Reading a binder against dihydroneopterin aldolase, one substitution at a time

The target is a dihydroneopterin aldolase/epimerase domain protein from Betaproteobacteria, a family known for its role in making folate. Its sequence is: MLAEIFLRDFVFDCFIGIHDFERGVRQRMQLNIVLQVTRMVPPRDDIALVLDYDYLRLQTLALVKDRVFETQEYLLGKVVDIAFGHPEVIGVLVETCKPDVYPDSAGVGCRLRLSRDEYQALRQQGAWLAD

The binder is an 86-residue minibinder, and the starting design reads: RAEFEREWRALARRKRRRMREQLAGLDPRPAEAFIRFFLRIQGNRMEHYLRRKGGRLSDEEYLAQARELLRQDEESVAAYLRRKRQ

Predicted structure:
Amino acid sequence: MLAEIFLRDFVFDCFIGIHDFERGVRQRMQLNIVLQVTRMVPPRDDIALVLDYDYLRLQTLALVKDRVFETQEYLLGKVVDIAFGHPEVIGVLVETCKPDVYPDSAGVGCRLRLSRDEYQALRQQGAWLAD
Amino acid sequence: RAEFEREWRALARRKRRRMREQLAGLDPRPAEAFIRFFLRIQGNRMEHYLRRKGGRLSDEEYLAQARELLRQDEESVAAYLRRKRQ
């Protein structure tokens, strides 16, 4: 069984961007995460038998607290690290979006789909985040 | 809350004028870029947190959130001015 758990349209504030006018200004960030897992339907109606997804929101808020990011690509990589922190996650689809950049666009962002095998290979090759 | 929203719009207009006055001694191109970007961000954050999500808050929580957003706006302008006057 291949199943998905998602966090949809999660909006939070962060310091992000390279432009002088962005320094010191909190901007909305919209985050979408899909986790790929191999189990979903529990044999009984018991919260202990399902994957707890609260860590996605909580750890993202902790990640951006008191921190400045330059690029959405780097922030996205950190969120992928969070998502794969749960051992049952076998793949992710992560999207960041800055909805306030342009008056005539819903936003500009980046999206990455990655299996755990690809993720591990990239890390082993030194082709993932250094920090 | 309707009363605060009307007052907030009036405050926003006064803030724009004050920002232009505070930035008048600086290079006008970067200063105007900051004002335009900042006012867009301010409006969109206020719309998001106070108008779309504010209905889930008590009146006390709503006002606390509104005051914190305004405080953050003031700090952003102050931080910009400190960088540009160095």
């Amino acid at each position: 069984m291949l199943a998905e758990i998602f966090l949809r349209d999660f909006v939070f504030d962060c310091f992000i961007g390279i432009h002088d006018f962005e320094r010191g200004v909190r901007q909305r960030m919209q985050l979408n995460i899909v986790l790929q897992v191999t189990r979903m339907v529990p044999p009984r109606d018991d919260i202990a038998l399902v994957l707890d997804y609260d860590y996605l929101r909580l750890q993202t808020l902790a990640l951006v607290k008191d921190r400045v990011f330059e690029t959405q690509e780097y922030l996205l990589g950190k969120v992928v690290d969070i998502a794969f922190g749960h051992p049952e996650v076998i793949g992710v689809l992560v999207e960041t979006c800055k909805p306030d950049v342009y008056p005539d666009s819903a936003g500009v962002g980046c999206r990455l789909r990655l299996s755990r095998d690809e993720y591990q290979a990239l890390r082993q090759q030194g082709a993932w985040l250094a920090d | 809350r309707a009363e605060f929203e009307r007052e907030w719009r009036a405050l926003a207009r006064r803030k724009r004028r004050r920002m232009r006055e505070q930035l008048a001694g600086l290079d006008p191109r970067p200063a105007e870029a900051f004002i335009r970007f900042f006012l867009r961000i301010q409006g969109n954050r206020m719309e998001h947190y106070l108008r779309r999500k504010g209905g889930r808050l008590s009146d006390e929580e709503y006002l606390a959130q509104a005051r914190e957003l305004l405080r953050q706006d003031e700090e952003s302008v102050a931080a910009y001015l400190r960088r540009k006057r160095q």

The site on the target combines a loop and short helix, F15 to R26, with strand residues D13, Q27 and R28 and a second loop, P99 to S105. F21 and V25 offer greasy surface, D13, D20 and D100 carry negative charge, and R23, R26 and R28 carry positive charge. The starting binder meets it with helix 2 (F34 to R52) and helix 3 (Q72 to K84). All structures and binding outcomes here are computed estimates, and only experiments could confirm them. Each round alters the incumbent, the best design so far, which is at first the starting design.

How does combining F37->A, N44->R and Q72->F alter the way the binder recognises the target? In the incumbent, F37 on helix 2 packs against F21, E22, V25 and Q27, N44 hydrogen-bonds to D100, and Q72 on helix 3 rests on R26.
Prediction: Recognition worsens, by a large margin. The model no longer places the binder reliably, so new contacts can't be read. A likely factor is that alanine is too small to fill the space of F37, though the three changes aren't separated. The incumbent stays.

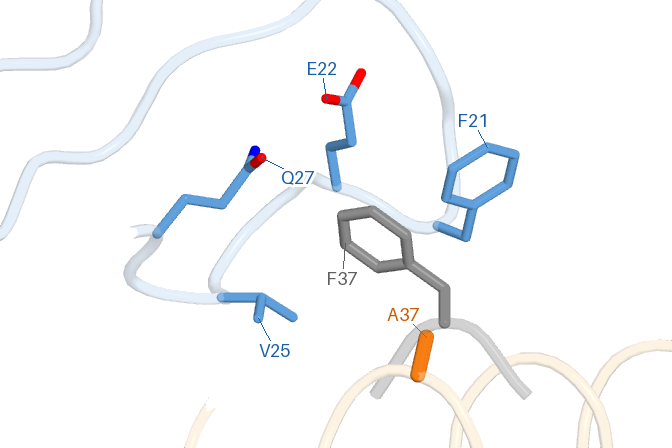
F37->A laid onto the earlier design's pose, near target residues F21, E22, V25 and Q27; old side chain gray, new one orange, target residues blue. Only one of the repeated predictions is pictured each time, with dashes for its possible hydrogen bonds; a bond that most other predictions lack is treated as absent in the text.

Is F34->S with F37->I likely to strengthen binding? Both phenylalanines sit on helix 2; F34 packs on the target's F21 and V25, and F37 on F21, E22, V25 and Q27.
Prediction: No, it probably weakens it, and greatly. No dependable docking emerges. Serine is small and polar and isoleucine lacks an aromatic ring, so the pair probably covers the greasy patch less well; which matters more is unknown. The incumbent is unchanged.

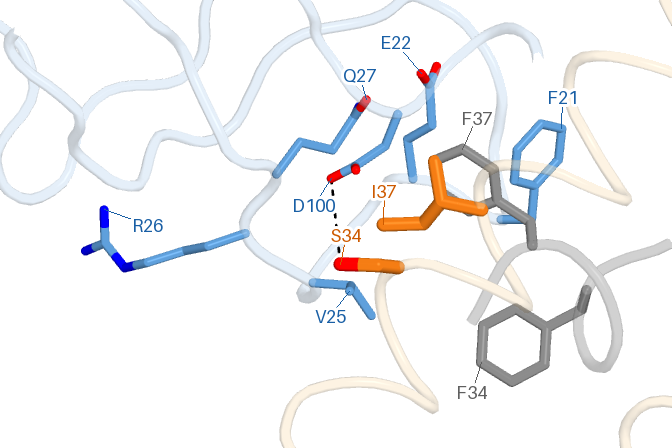
F34->S and F37->I near target residues F21, E22, V25, R26, Q27 and D100.

Say whether N44->Y, Y49->W and S76->G together raise binding. N44 hydrogen-bonds to D100, Y49 hydrogen-bonds to D13, and S76 on helix 3 hydrogen-bonds to the backbone of G24 while touching V25.
Prediction: They don't; they lower it sharply. The modelled arrangement is too uncertain to interpret. Glycine has no side chain with which to keep the S76 hydrogen bond, which may contribute, but the blame can't be divided. The incumbent carries on as before.

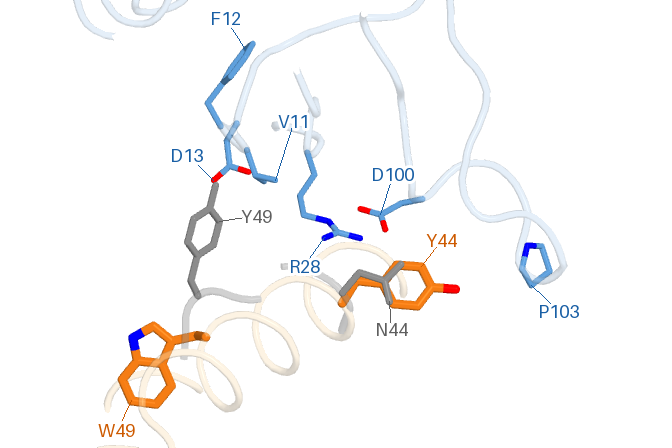
N44->Y and Y49->W near target residues V11, F12, D13, R28, D100 and P103.

I'm deciding whether to order the variant with I41->M, H48->Y and Y80->R. Does it bind the target better or worse than the incumbent? I41 packs on V25, Q27 and D100, H48 on V11 and R28, and Y80 on helix 3 only grazes D20.
Prediction: Worse; binding drops a long way. The binder's placement becomes unreliable. No contacts survive to explain the loss, and none of the three substitutions can be singled out. The incumbent remains.

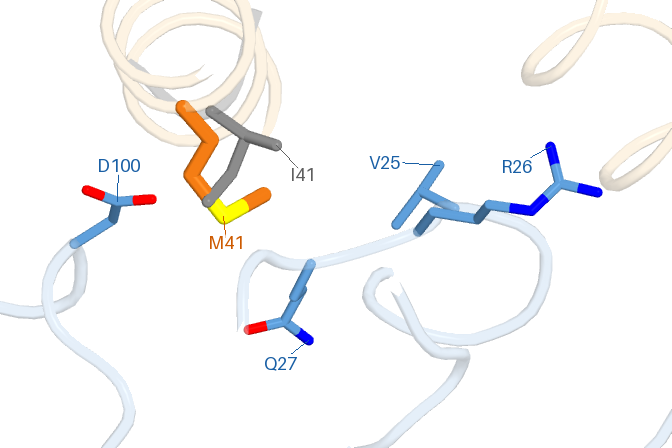
I41->M near target residues V25, R26, Q27 and D100.

Assuming the variant with R45->L and Q72->M were built, would it beat the incumbent at binding the target? R45 forms a salt bridge with D13 and packs on R26 and R28; Q72 lies against R26.
Prediction: Probably not; it would fall far short. The model finds no trustworthy pose. Leucine has no charge to pair with D13, a plausible cause, although Q72->M changes alongside it. The incumbent is kept.

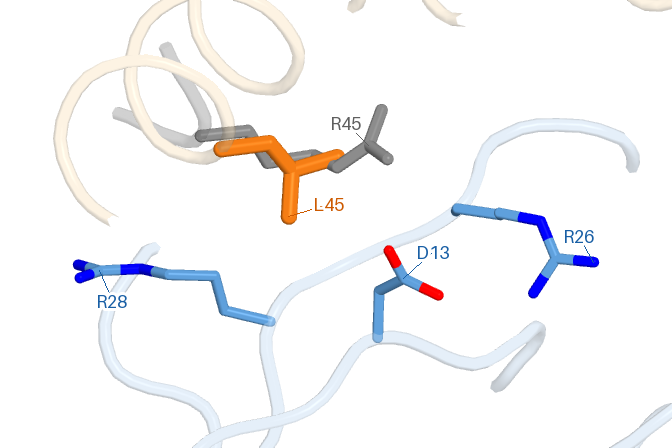
R45->L near target residues D13, R26 and R28.

How does A33->E with A79->T alter the way the binder recognises the target? A33 on helix 2 only brushes F21, and A79 on helix 3 has no steady contact.
Prediction: Recognition improves. E33 now packs on F21 and T79 on F15 and G24, probably because both side chains are larger than alanine. The pose also shifts: F34 gains G24, and N44 exchanges its D100 side-chain hydrogen bond for bonds to the backbone of D100 and V101. The shares of the two substitutions are unresolved. Both are carried forward in a new incumbent.

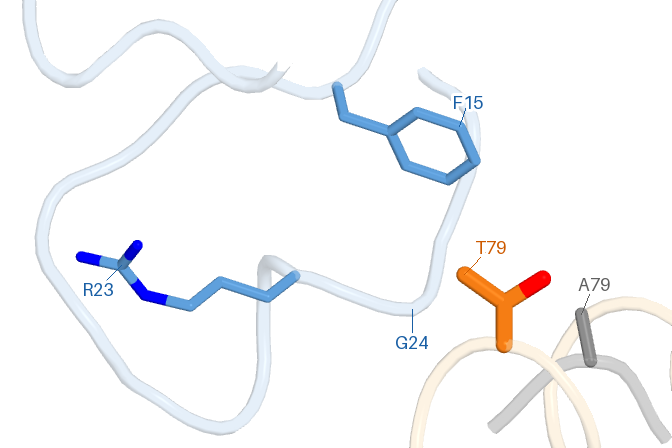
A79->T, with the old binder laid onto the new pose, near target residues F15, R23 and G24.

Is E33->R with N44->D likely to strengthen binding? E33 packs on F21, while N44 hydrogen-bonds to the backbone of D100 and V101 and packs on D100 and P103.
Prediction: No, it probably weakens it, by a wide margin. The complex can no longer be modelled with confidence. Aspartate would put a negative charge beside the negative D100, a likely penalty, but E33->R may also cost something. The incumbent holds.

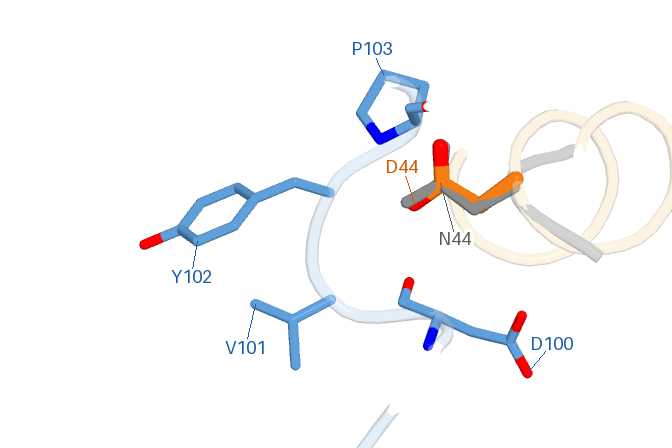
N44->D laid onto the earlier design's pose, near target residues D100, V101, Y102 and P103.

Say whether R40->I with R45->A raises binding. R40 just reaches V101. R45 has a salt bridge with D13, a hydrogen bond to the backbone of R26 and packing against D100.
Prediction: It doesn't; it lowers it severely. The predicted docking loses its certainty. Alanine can't supply R45's charge or its hydrogen bond, which probably hurts, though R40->I isn't tested separately. Neither change is kept.

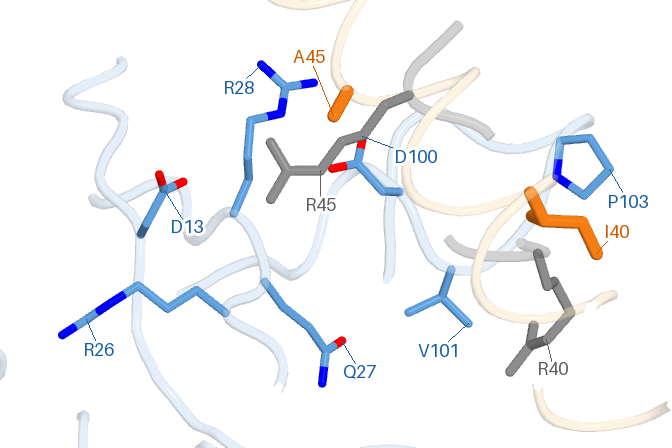
R40->I and R45->A near target residues D13, R26, Q27, R28, D100, V101 and P103.

I'm deciding whether to order the variant with F37->M, R40->Y and R83->E. Does it bind the target better or worse than the incumbent? F37 covers F21, E22, V25 and Q27, R40 lightly meets V101, and R83 on helix 3 packs on F15, R23 and V68 and hydrogen-bonds to the backbone of R23.
Prediction: Worse; binding falls steeply. No firm pose remains. Glutamate at 83 would bring negative charge near D20, a possible problem, but the three effects are entangled. The incumbent stands.

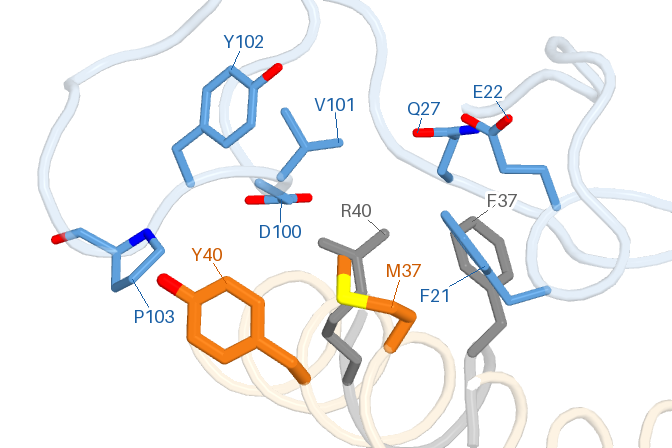
F37->M and R40->Y near target residues F21, E22, Q27, D100, V101, Y102 and P103.

Assuming the variant with G25->D, E68->R and R83->Y were built, would it beat the incumbent at binding the target? G25, in a loop, and E68, on helix 3, have no steady target contact; R83 packs on F15, R23 and V68 and bonds to the backbone of R23.
Prediction: Most likely, yes. Y83 hydrogen-bonds to D20 and packs on D20 and R23, and H48 gains a hydrogen bond to the backbone of S105. Tyrosine probably suits this spot by pairing with D20 without setting a positive charge beside R23. D25 and R68 still touch nothing, but their influence isn't isolated. All three enter the new incumbent.

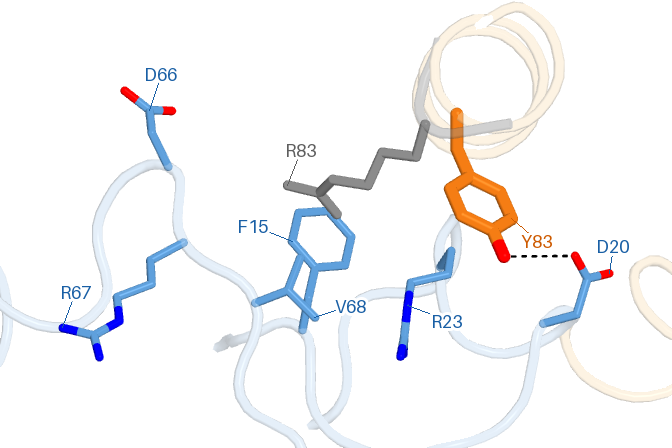
R83->Y near target residues F15, D20, R23, D66, R67 and V68.

How does L50->Y with E74->A alter the way the binder recognises the target? L50 on helix 2 and E74 on helix 3 both lack steady target contacts.
Prediction: Recognition is unchanged. Y50 and A74 don't reach the target either, which probably explains the flat result. The incumbent is retained without them.

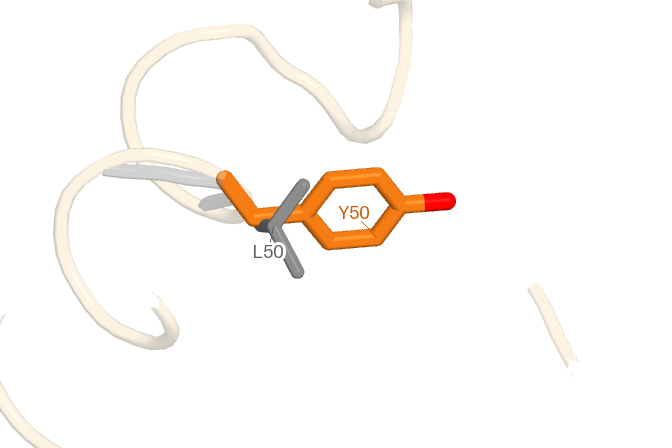
L50->Y, with no target residue close enough to be drawn.

Is E75->Y with T79->I likely to strengthen binding? On helix 3, E75 makes a salt bridge with R26, and T79 packs on F15 and G24.
Prediction: No, it probably weakens it. Y75 still packs on R26 but, being uncharged, loses the salt bridge, a likely cost. I79 keeps the F15 and G24 contacts, and R45 gains a salt bridge with D100 that evidently doesn't compensate. The incumbent is untouched.

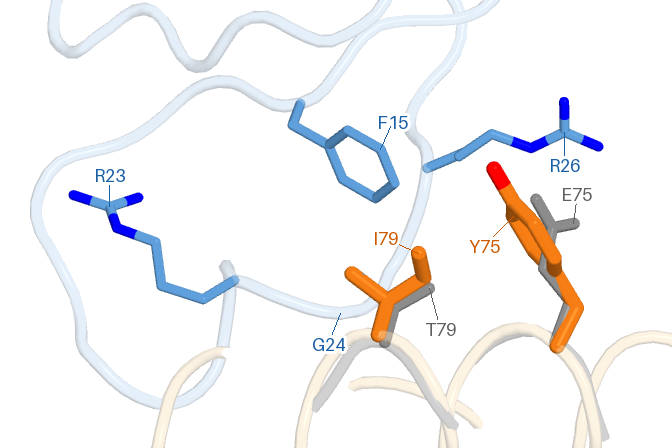
E75->Y and T79->I near target residues F15, R23, G24 and R26.

Say whether P30->Y, N44->D and S76->I together raise binding. P30 on helix 2 skims D20, N44 hydrogen-bonds to the backbone of D100 and V101, and S76 hydrogen-bonds to the backbone of G24.
Prediction: They don't; they lower it drastically. The binder has no reliably predicted position. As before, D44's negative charge near D100 is a reasonable suspect, and isoleucine can't make S76's hydrogen bond, but neither is proven responsible. The incumbent persists.

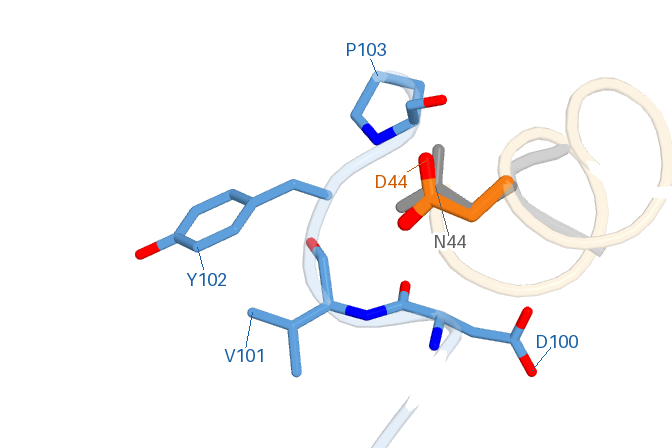
N44->D laid onto the earlier design's pose, near target residues D100, V101, Y102 and P103.

I'm deciding whether to order the variant with F34->D and T79->V. Does it bind the target better or worse than the incumbent? F34 packs on F21, G24 and V25; T79 packs on F15 and G24.
Prediction: Worse; binding drops heavily. The model can't settle on a pose. A charged aspartate is a poor match for greasy F21 and V25, so it probably contributes, with the effect of T79->V left open. The incumbent is not replaced.

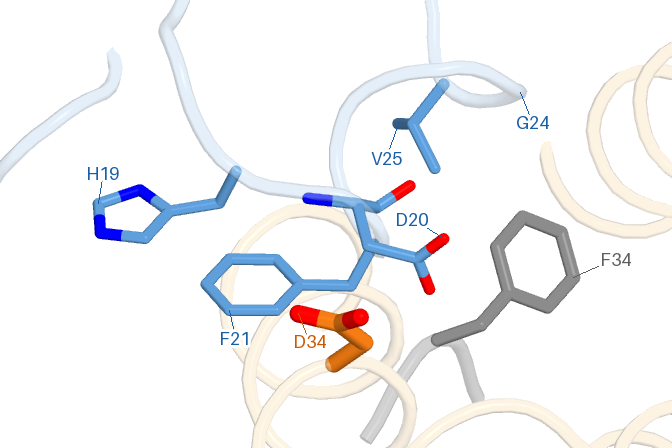
F34->D laid onto the earlier design's pose, near target residues H19, D20, F21, G24 and V25.

Assuming the variant with F37->Y, I41->T and K84->E were built, would it beat the incumbent at binding the target? F37 packs on F21, E22, V25 and Q27, I41 on V25 and Q27, and K84 on helix 3 forms a salt bridge with D20.
Prediction: Probably not; it would fall far short. Y37 keeps its packing and even gains a hydrogen bond to Q27, but T41 loses Q27, and E84 loses the salt bridge because its charge matches D20's. S76 and Y80 also lose their hydrogen bonds to G24 and D20. These losses probably outweigh the gain, without showing which substitution does most harm. The incumbent survives.

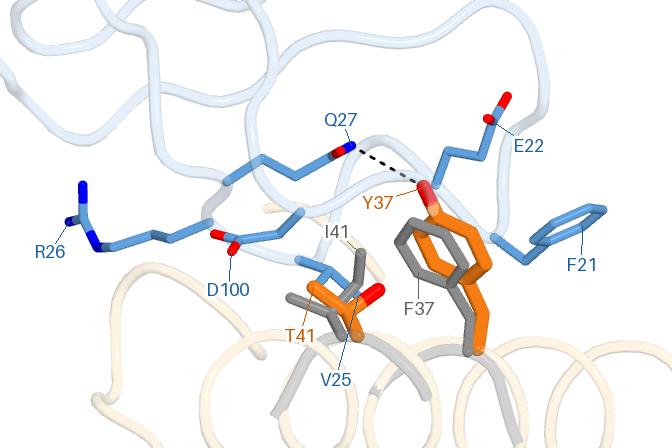
F37->Y and I41->T near target residues F21, E22, V25, R26, Q27 and D100.

How does E47->R with S76->A alter the way the binder recognises the target? E47 on helix 2 packs on P103, and S76 hydrogen-bonds to the backbone of G24.
Prediction: Recognition improves. Yet R47 only skirts P103, A76 merely grazes G24 without the hydrogen bond, and Y80 no longer packs on D20. The contacts don't explain the gain, and the two changes aren't separated. Both go into the new incumbent.

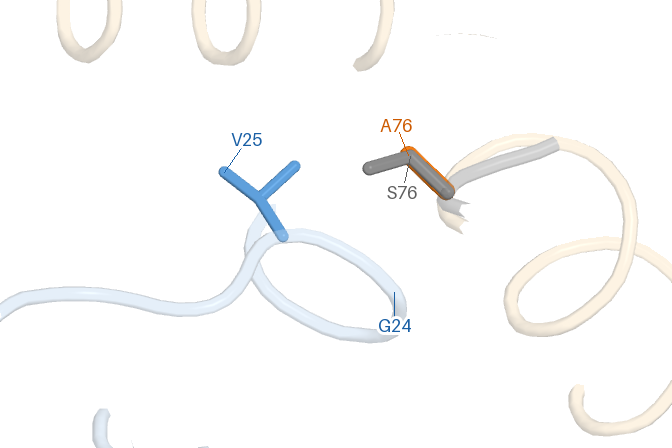
S76->A near target residues G24 and V25.

Is E33->L with Y83->A likely to strengthen binding? E33 packs on F21; Y83 hydrogen-bonds to D20 and packs on D20 and R23.
Prediction: No, it probably weakens it. L33 still packs on F21, but A83 barely meets R23 and gives up the D20 hydrogen bond, a likely reason for the loss. Y80 regains packing on D20, while R45 loses D100. The incumbent stays in place.

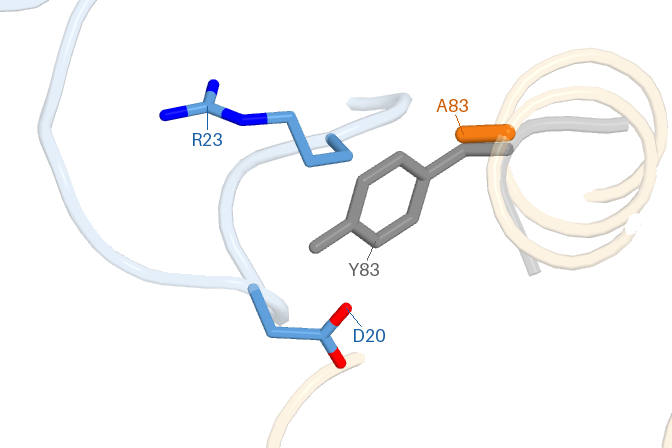
Y83->A near target residues D20 and R23.

Say whether E33->K with F37->M raises binding. E33 packs on F21, and F37 spans F21, E22, V25 and Q27.
Prediction: It doesn't; it lowers it markedly. K33 and M37 keep those same contacts, so the direct packing doesn't account for the size of the drop. Elsewhere, F38 loses V25 and Y83 loses its D20 hydrogen bond, which may be part of it. The incumbent is preserved.

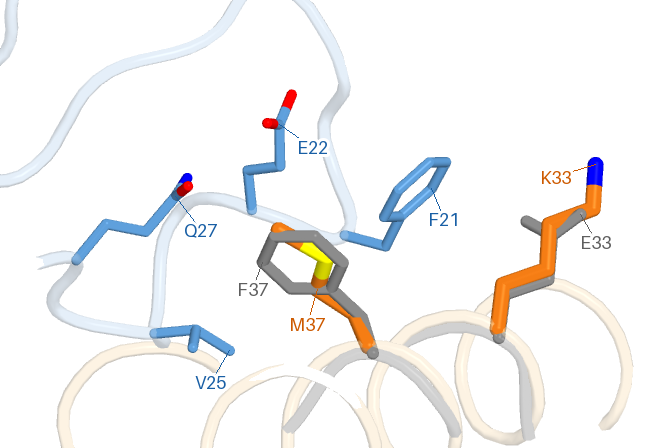
E33->K and F37->M near target residues F21, E22, V25 and Q27.

I'm deciding whether to order the variant with F37->M, R45->I and R47->L. Does it bind the target better or worse than the incumbent? F37 packs on F21, E22, V25 and Q27, R45 bridges to D13 and bonds to the backbone of R26, and R47 scarcely touches P103.
Prediction: Worse; binding plunges. The pose is no longer dependable. Isoleucine can't replace R45's charge, a probable contributor, though F37->M and R47->L come with it. The incumbent keeps its place.

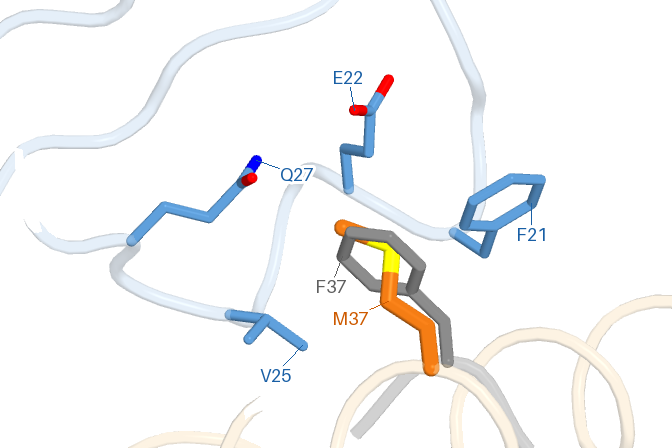
F37->M near target residues F21, E22, V25 and Q27.

The last incumbent is therefore the overall best, predicted to bind far better than the starting design. It carries G25->D, A33->E, E47->R, E68->R, S76->A, A79->T and R83->Y, and its sequence is: RAEFEREWRALARRKRRRMREQLADLDPRPAEEFIRFFLRIQGNRMRHYLRRKGGRLSDEEYLAQARRLLRQDEEAVATYLRYKRQ

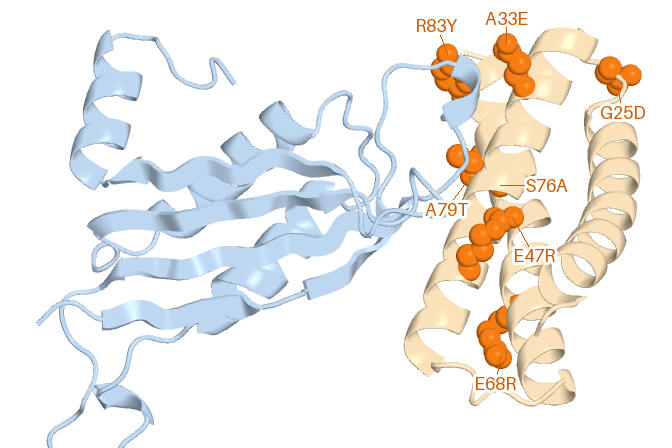
The whole final complex, target pale blue and binder pale orange, with the side chains that differ from the start as orange spheres.

What does this target want from a binder? The predictions favor a greasy helix 2 face over F21 and V25, with phenylalanine at 34 and 37 and isoleucine at 41. Every replacement tried there falls far short, but always in company, so no single penalty is known. Position 44 favors asparagine, which bonds to the D100 loop; arginine, tyrosine and aspartate all appear in failing combinations. Position 45 favors arginine, facing D13; uncharged replacements are best avoided. On helix 3, the predictions favor tyrosine at 83 to meet D20 and R23, glutamate at 75 to pair with R26, and lysine at 84 to pair with D20. Glutamate at 33 and threonine at 79 arrive together in an improvement, and no later replacement of either helps, though similar contacts can remain. Position 76 tolerates alanine in a better design, so its hydrogen bond seems dispensable, while glycine and isoleucine occur only in much weaker combinations. Above all, the predictions favor matching charge to its opposite and keeping the F21 and V25 patch covered by greasy side chains, and they warn that preserved contacts alone don't guarantee preserved binding.